User: How does a small helical binder grip a surface where acidic and basic side chains lie among aromatic rings? Covering polar groups costs them their water, so they need something in return. The target is a DinB-like domain-containing protein from Actinomycetota.

Target: MSQTPAELLAAYKSNGKEFAEVAASIPAADLNKAMPGGEWPPAFVIHHMVDAELHFATRYLHILTSDKPTIINFAEEAYPDRTHYSQRSAAESIALYKSIHAVIENILENASESDWERKGVHFELGEIPMKQFFAKAVGHNAEHAQQLRDLMA

Starting minibinder: MTIDEMLELARRLLGSDFAQPIRFLRRRLEAASEAGDEERVERLFRRFMRAFYDGSEEVLAAQ

Co-folded model of the target and the binder:
Amino acid sequence: MSQTPAELLAAYKSNGKEFAEVAASIPAADLNKAMPGGEWPPAFVIHHMVDAELHFATRYLHILTSDKPTIINFAEEAYPDRTHYSQRSAAESIALYKSIHAVIENILENASESDWERKGVHFELGEIPMKQFFAKAVGHNAEHAQQLRDLMA
Amino acid sequence: MTIDEMLELARRLLGSDFAQPIRFLRRRLEAASEAGDEERVERLFRRFMRAFYDGSEEVLAAQ
């Protein structure tokens, strides 16, 4: 059963609010605590969400402004070391995350029905409609909020 | 489906730019299976696919 753009937007807003609230609730002493088994500490999850949402925002922007644009890979595993996650501020990342969400929500709330069917060319999956790119981002926000809750348990 | 088959389907549908959520899903599926709760394994996987993939029900029915 396919979700409507309105249903996806409602889920995106709810999931984004939940992630930001969970992230803000993490005590400072726990943010960069070393985790067993190479698991990301909470701060890394938070920084990852900023980087992911920046990449996702550019996908929507390019799909809306170009015909079948090439979608650049988000090589997420390289980011903690190459962009120095241990030196980034969780508070600044949470604030930026919320701002990126606000912009994405506004852009997509004003997208037409035909805009949602516009396609980008995913580097692995081929031609994908904007609706499917967004559905993946909606799920991504929910799962990382759950990851933070599990780390705090 | 086995947990490995579930995770492979998720990888094929979502792409490698979603590896972190799939790694987290694996941990949850394995924990449920170790607890003997195979109904929970199925529920967790279907919930994940519904959350991430538009049209997931059609894809899952074809498996």
């Amino acid at each position: 059963m396919s979700q409507t753009p309105a249903e996806l937007l409602a889920a995106y807003k709810s999931n984004g609010k939940e992630f930001a609230e969970v992230a803000a609730s993490i005590p400072a002493a726990d943010l960069n605590k070393a985790m067993p088994g190479g698991e990301w500490p909470p701060a890394f999850v938070i920084h990852h969400m900023v980087d992911a949402e920046l990449h996702f925002a550019t996908r929507y922007l390019h799909i809306l402004t170009s015909d079948k644009p090439t979608i650049i890979n988000f090589a997420e595993e390289a980011y903690p070391d190459r962009t120095h996650y241990s030196q980034r501020s969780a508070a600044e990342s949470i604030a930026l995350y919320k701002s990126i969400h606000a912009v994405i929500e506004n852009i997509l709330e004003n997208a037409s029905e035909s805009d949602w069917e516009r396609k980008g060319v995913h580097f692995e999956l081929g031609e994908i409609p904007m609706k499917q790119f967004f559905a993946k981002a909606v799920g991504h926000n929910a799962e990382h909020a759950q990851q933070l809750r599990d780390l705090m348990a | 489906m086995t947990i490995d088959e579930m995770l492979e389907l998720a990888r094929r549908l979502l792409g490698s730019d979603f590896a972190q959520p799939i790694r987290f899903l694996r941990r949850r599926l394995e924990a449920a299976s170790e607890a003997g709760d195979e109904e929970r394994v199925e529920r967790l996987f279907r919930r994940f696919m519904r959350a991430f993939y538009d049209g997931s029900e059609e894809v899952l029915a074809a498996q």

Reply: It has to match both shape and charge. All structures and outcomes here are computed, not measured. Each trial mutates the binder and is compared with the reference, the best design so far.

User: What does D17S+R47K do? Loop residue D17 pairs with target R59, hydrogen-bonds to H122 and touches F74 and F123. R47, in helix 3, pairs with target E143.

Reply: Predicted binding is sharply reduced, and the binder cannot be placed reliably. Lysine keeps its charge while serine has none, so losing the acid is a plausible cause, though the two mutations are not separated.

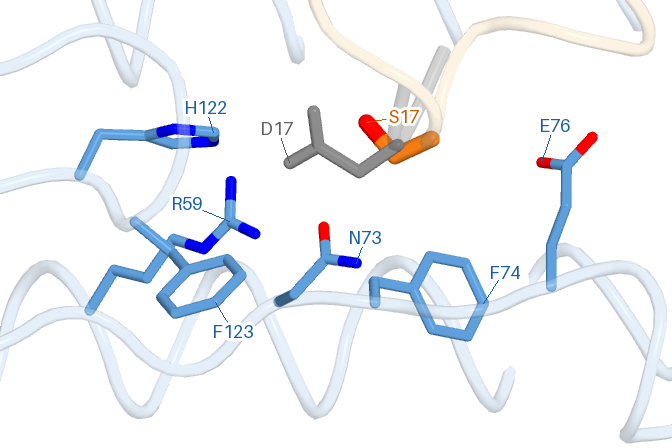
D17S near target R59, F74 and H122, with the old side chain gray, the new one orange and target residues blue. In every panel, a dashed line is a polar contact in that particular model; the text counts only contacts that most of the models share.

User: And Q20H+Y53Q? Q20, in helix 2, meets target W40 and E76, while loop residue Y53 rests against target Q132.

Reply: The pair comes out behind in the prediction. Binder H20 keeps target W40 and the backbone bond to E76 and reaches H144, while binder Q53 turns to target Q3. Either mutation could be responsible.

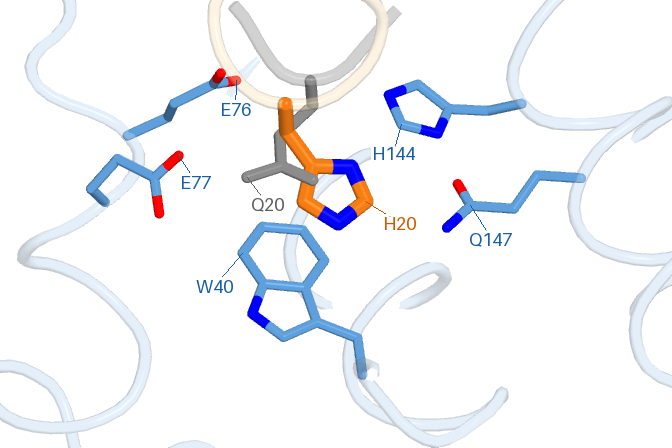
Q20H with target W40, E76 and H144.

User: What about F52M? This helix 3 ring lies against target K136, G139, H140 and E143, and its backbone bonds to K136.

Reply: It is predicted to boost binding greatly and becomes the reference. Methionine keeps target G139, H140 and E143, and a backbone bond to K136 now comes from binder L13. A flexible chain probably fits this helix face better than a rigid ring.

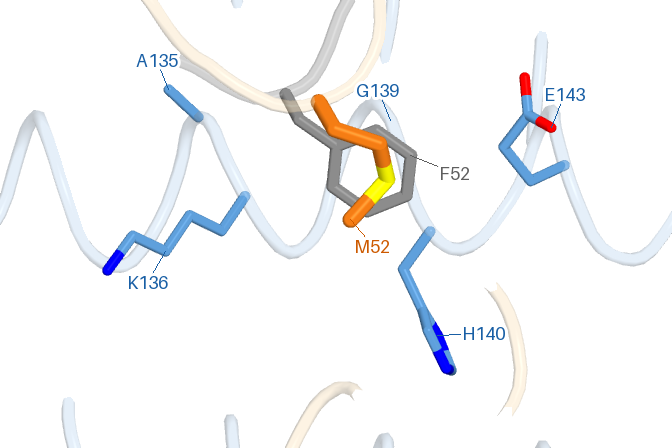
F52M with target K136, G139, H140 and E143.

User: How does A51V+E57W fare? A51, in helix 3, only grazes target A135, G139 and E143. E57, in helix 4, hydrogen-bonds to the backbone of target M1.

Reply: It is predicted to destabilize the complex severely. Valine touches target G139, but tryptophan finds no lasting partner. The lost hydrogen bond may matter, as may putting a branched side chain in a helix.

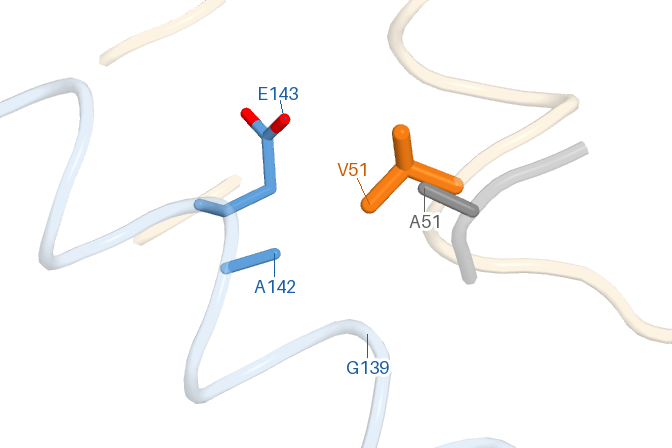
A51V with target G139, A142 and E143.

User: What happens with F24Y? F24, in helix 2, covers target Q146, Q147 and D150.

Reply: Predicted binding is essentially unchanged, so the reference stands. Tyrosine adds a hydrogen bond to target D150 but loses Q146, perhaps an even trade.

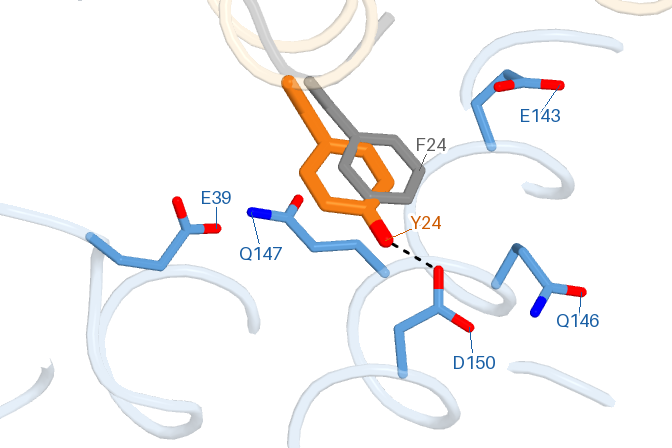
F24Y with target Q146, Q147 and D150.

User: And A51R, at that lightly touching alanine?

Reply: It is predicted to be neutral and is not kept. Arginine forms a salt bridge with target E143 but also approaches target R149, whose like charge may cancel the gain.

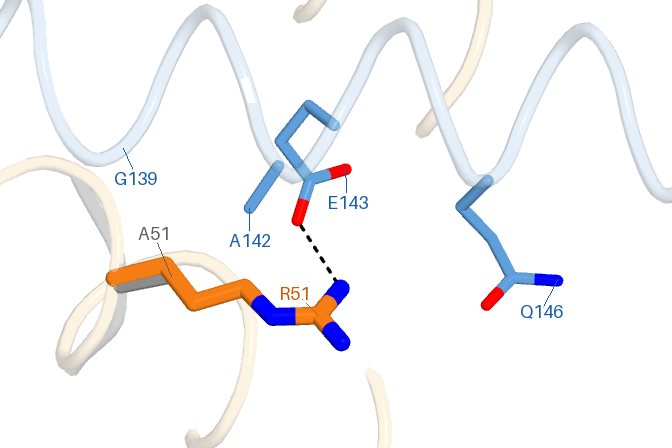
A51R with target G139, E143 and Q146.

User: What of Y53Q alone? In this reference, Y53 just brushes target Q132 and K136.

Reply: Predicted binding is greatly reduced. Glutamine skims target Q132 and A135, while binder M52 loses target E143 and binder D54 loses its bond to target S2. The ring may position its neighbours, since its own contacts hardly explain the effect.

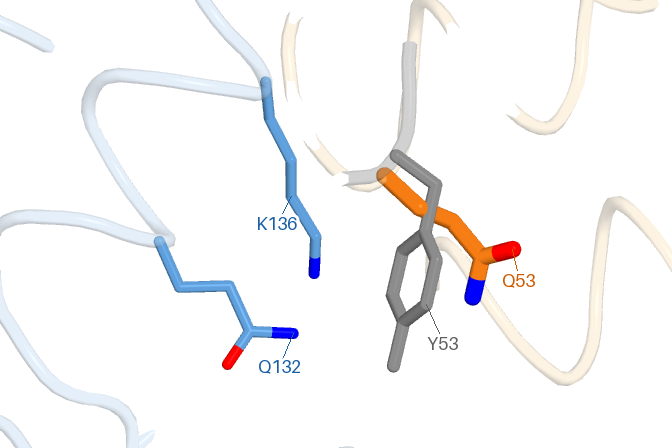
Y53Q with target Q132 and K136.

User: And D54S? This loop aspartate bonds to target S2 and the Q3 backbone, and pairs with K131.

Reply: It is predicted to diminish binding. Serine makes only faint contact with target S2, and probably lacks the reach and charge to hold that network together.

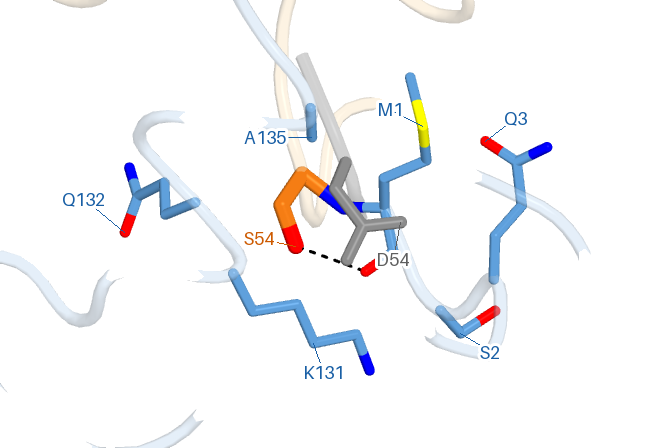
D54S with target S2, Q3 and K131.

User: How about R12Y+F24T? R12, in helix 1, grazes target L125, and F24 still covers target Q146, Q147 and D150.

Reply: The pair falls far behind in the prediction. Binder Y12 remains marginal, and T24 hardly reaches target Q147. Losing the broad ring at 24 is the likelier cause, though it is not isolated.

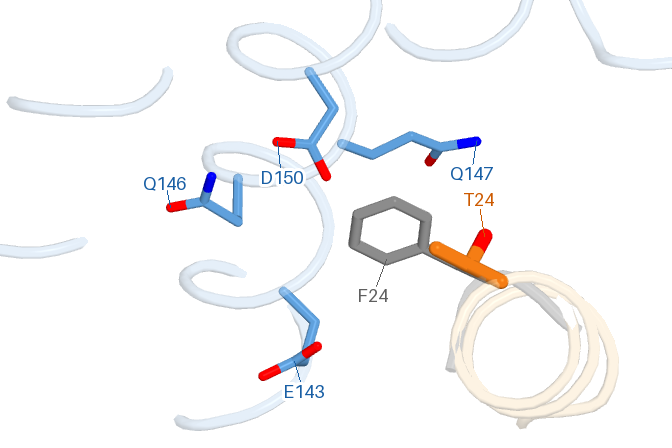
F24T with target Q146, Q147 and D150.

User: What does R23P do? R23, in helix 2, forms a salt bridge with target E77.

Reply: It is predicted to be strongly deleterious. The bridge disappears, as does the backbone bond from binder A19 to target E76. Proline lacks an amide hydrogen and probably distorts the helix too.

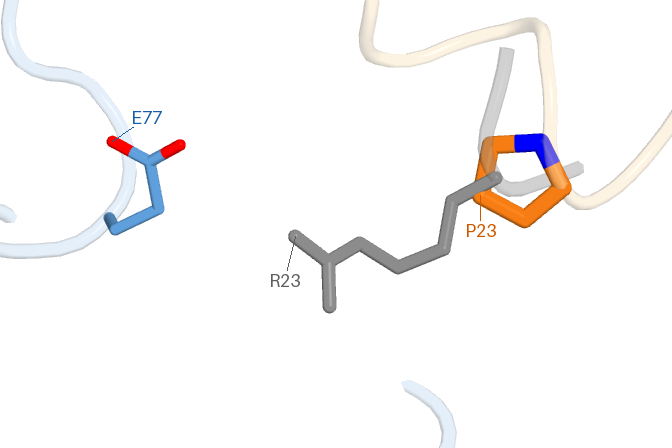
R23P with target E77.

User: And P21L+F24Y? P21, early in helix 2, touches target H140, and F24 lies over target Q146, Q147 and D150.

Reply: Predicted binding is improved, making this the reference. Leucine spans target H140, E143 and H144, and tyrosine again bonds to D150. Since F24Y alone is neutral, leucine's wider coverage probably supplies the gain, though the two could cooperate.

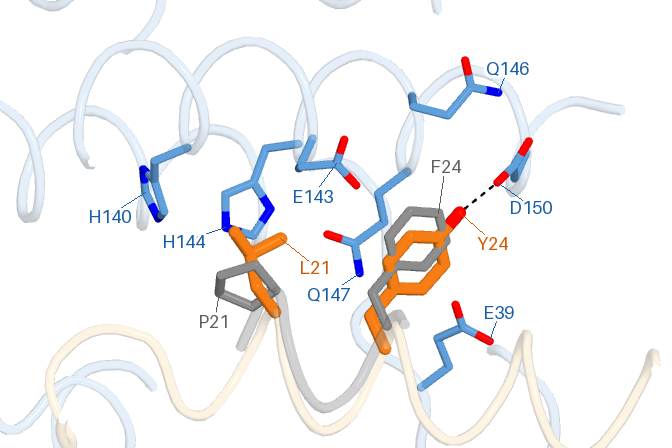
P21L+F24Y with target H140, E143, H144 and D150.

User: What about Q20S+R28Q+F48A? Q20 meets target W40 and E76. R28, in helix 2, pairs with target E143, which F48 contacts from helix 3.

Reply: Together they are predicted to diminish binding sharply. Serine keeps target W40 and adds a bond to E76, but the salt bridge goes and alanine scarcely reaches E143. Stripping two partners from that glutamate may explain it.

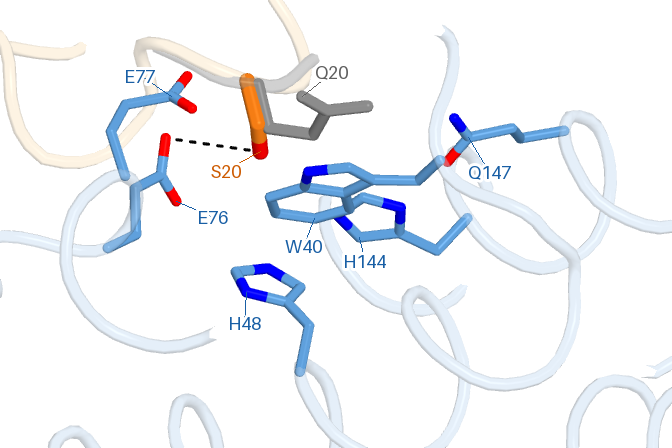
Q20S with target W40, E76 and E77.

User: And D17E+A19S+M49L? D17 engages target R59, H122 and the F74 backbone. A19, in helix 2, bonds through its backbone to target E76. M49, in helix 3, has no stable target contact.

Reply: This set is predicted to stabilize the complex and becomes the reference. Glutamate keeps the aspartate's partners and leans on target F74, serine adds hydrogen bonds to target E76 and E77, and leucine stays off the interface. The richer polar network may help, but no single mutation can be credited.

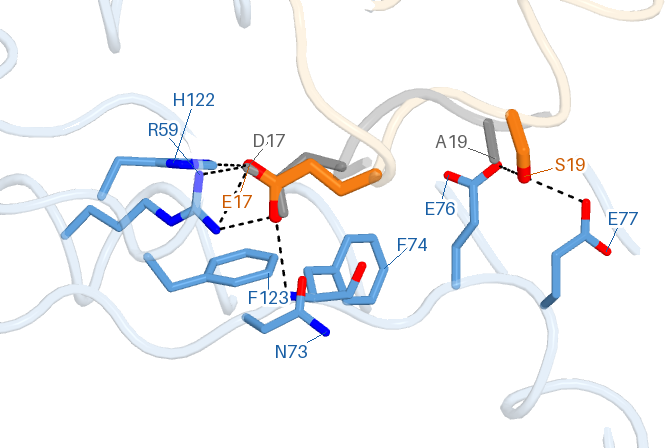
D17E+A19S with target R59, F74, E76, E77 and H122.

User: How does Y53K fare? Y53 now sits against target Q132 and K136.

Reply: It comes out far behind in the prediction. Lysine loses both and only grazes target A135. Charge repulsion may contribute, but uncharged glutamine also does poorly, which points to the missing ring.

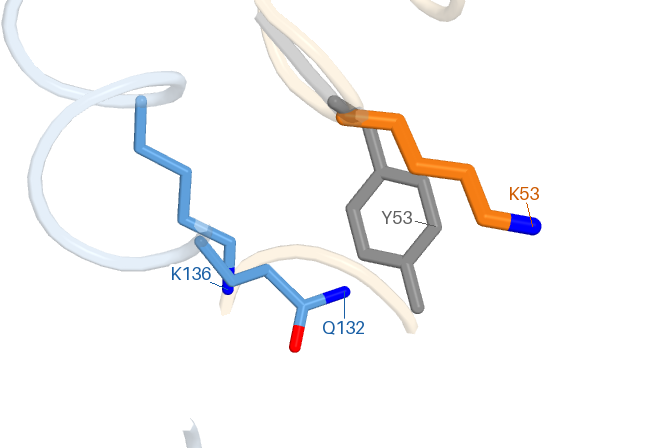
Y53K with target Q132 and K136.

User: And Q20M? Q20 now hydrogen-bonds to target E77 and the backbones of G38 and W40, and touches E39, W40 and E76.

Reply: Predicted binding is reduced. Methionine lies against target W40, E76 and E77 and keeps the backbone bond to E76. It is similar in size to glutamine, so the amide's lost hydrogen bonds are the likely cost.

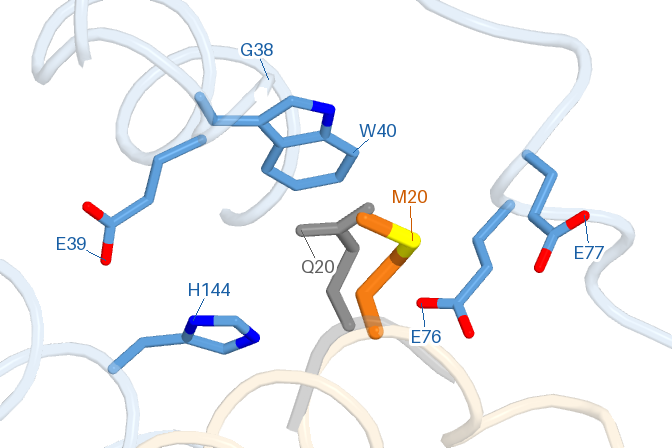
Q20M with target G38, W40, E76 and E77.

User: What happens with M52Y? M52 contacts target G139, H140 and E143.

Reply: It is predicted to destabilize the complex greatly. Tyrosine keeps those contacts and adds target K136 and a backbone bond to Q132, yet binder F18 loses target F56 and binder Y53 loses K136. As with phenylalanine, a ring here seems to fit poorly despite touching more.

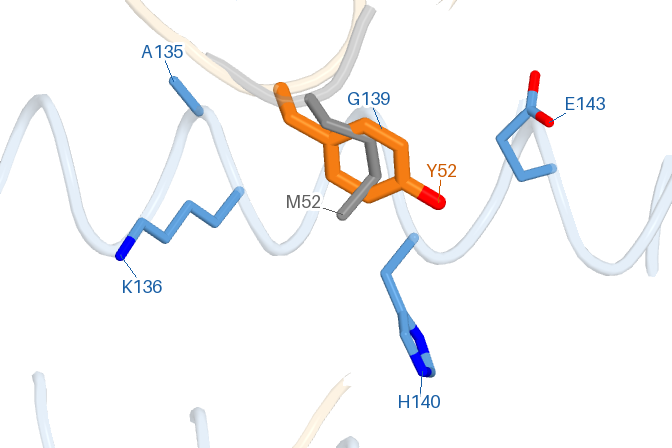
M52Y with target K136, G139, H140 and E143.

User: And L14Q+D54I? L14, in helix 1, rests on target K136. D54 ties together target S2, Q3, K131 and Q132.

Reply: The pair is predicted to be highly deleterious. Glutamine makes no lasting contact, and isoleucine shifts to target K136 and G139. Abandoning the aspartate's network probably contributes, as D54S suggests, but L14Q may add to the loss.

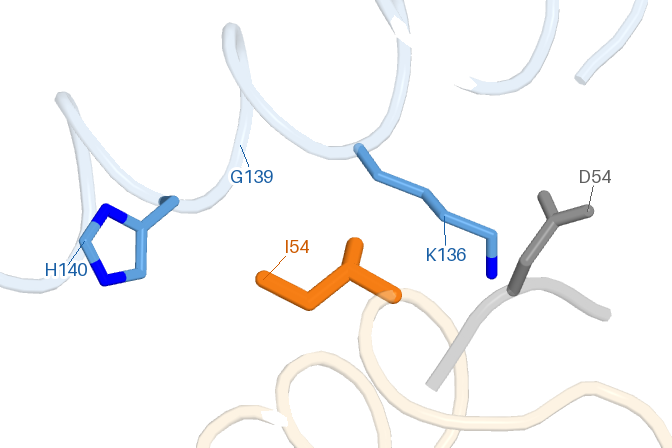
D54I with target K136, G139 and H140, the old binder overlaid on the new pose.

User: Which design is best overall, and what does this target want?

Reply: The best carries D17E+A19S+P21L+F24Y+M49L+F52M. It comes out far ahead of the start in the prediction, with a confidently modelled interface.

Final design: MTIDEMLELARRLLGSEFSQLIRYLRRRLEAASEAGDEERVERLFRRFLRAMYDGSEEVLAAQ

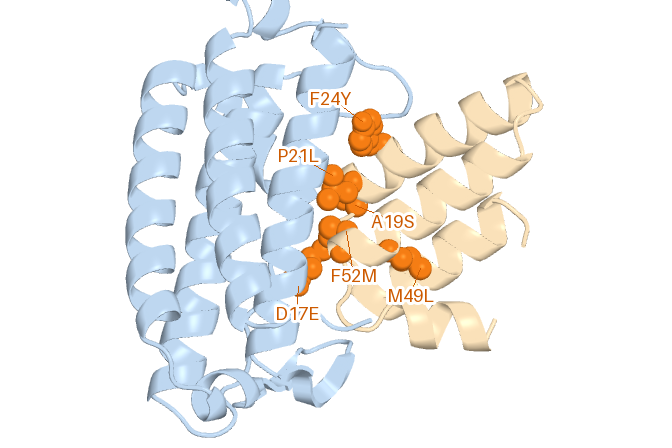
The final complex, with the target pale blue, the binder pale orange and the mutated side chains as orange spheres.

The predictions favor flexible, nonpolar side chains against the target helix bearing H140 and E143: methionine at binder position 52 and probably leucine at 21. They favor rings at binder positions 24 and 53, with phenylalanine or tyrosine serving at 24.

Around these, they favor matched polar groups: an acid at binder 17 for target R59, aspartate at 54 for target K131 and S2, glutamine at 20 for the target backbone near W40, and arginine at 23 for target E77. Binder S19, R28 and F48 also belong to this interface, though their evidence comes only from combined mutations.

The predictions argue against rings at binder 52, proline at 23, replacing Y53 with glutamine or lysine, and removing the acids at 17 or 54. An added hydrogen bond or salt bridge does not by itself ensure better predicted binding.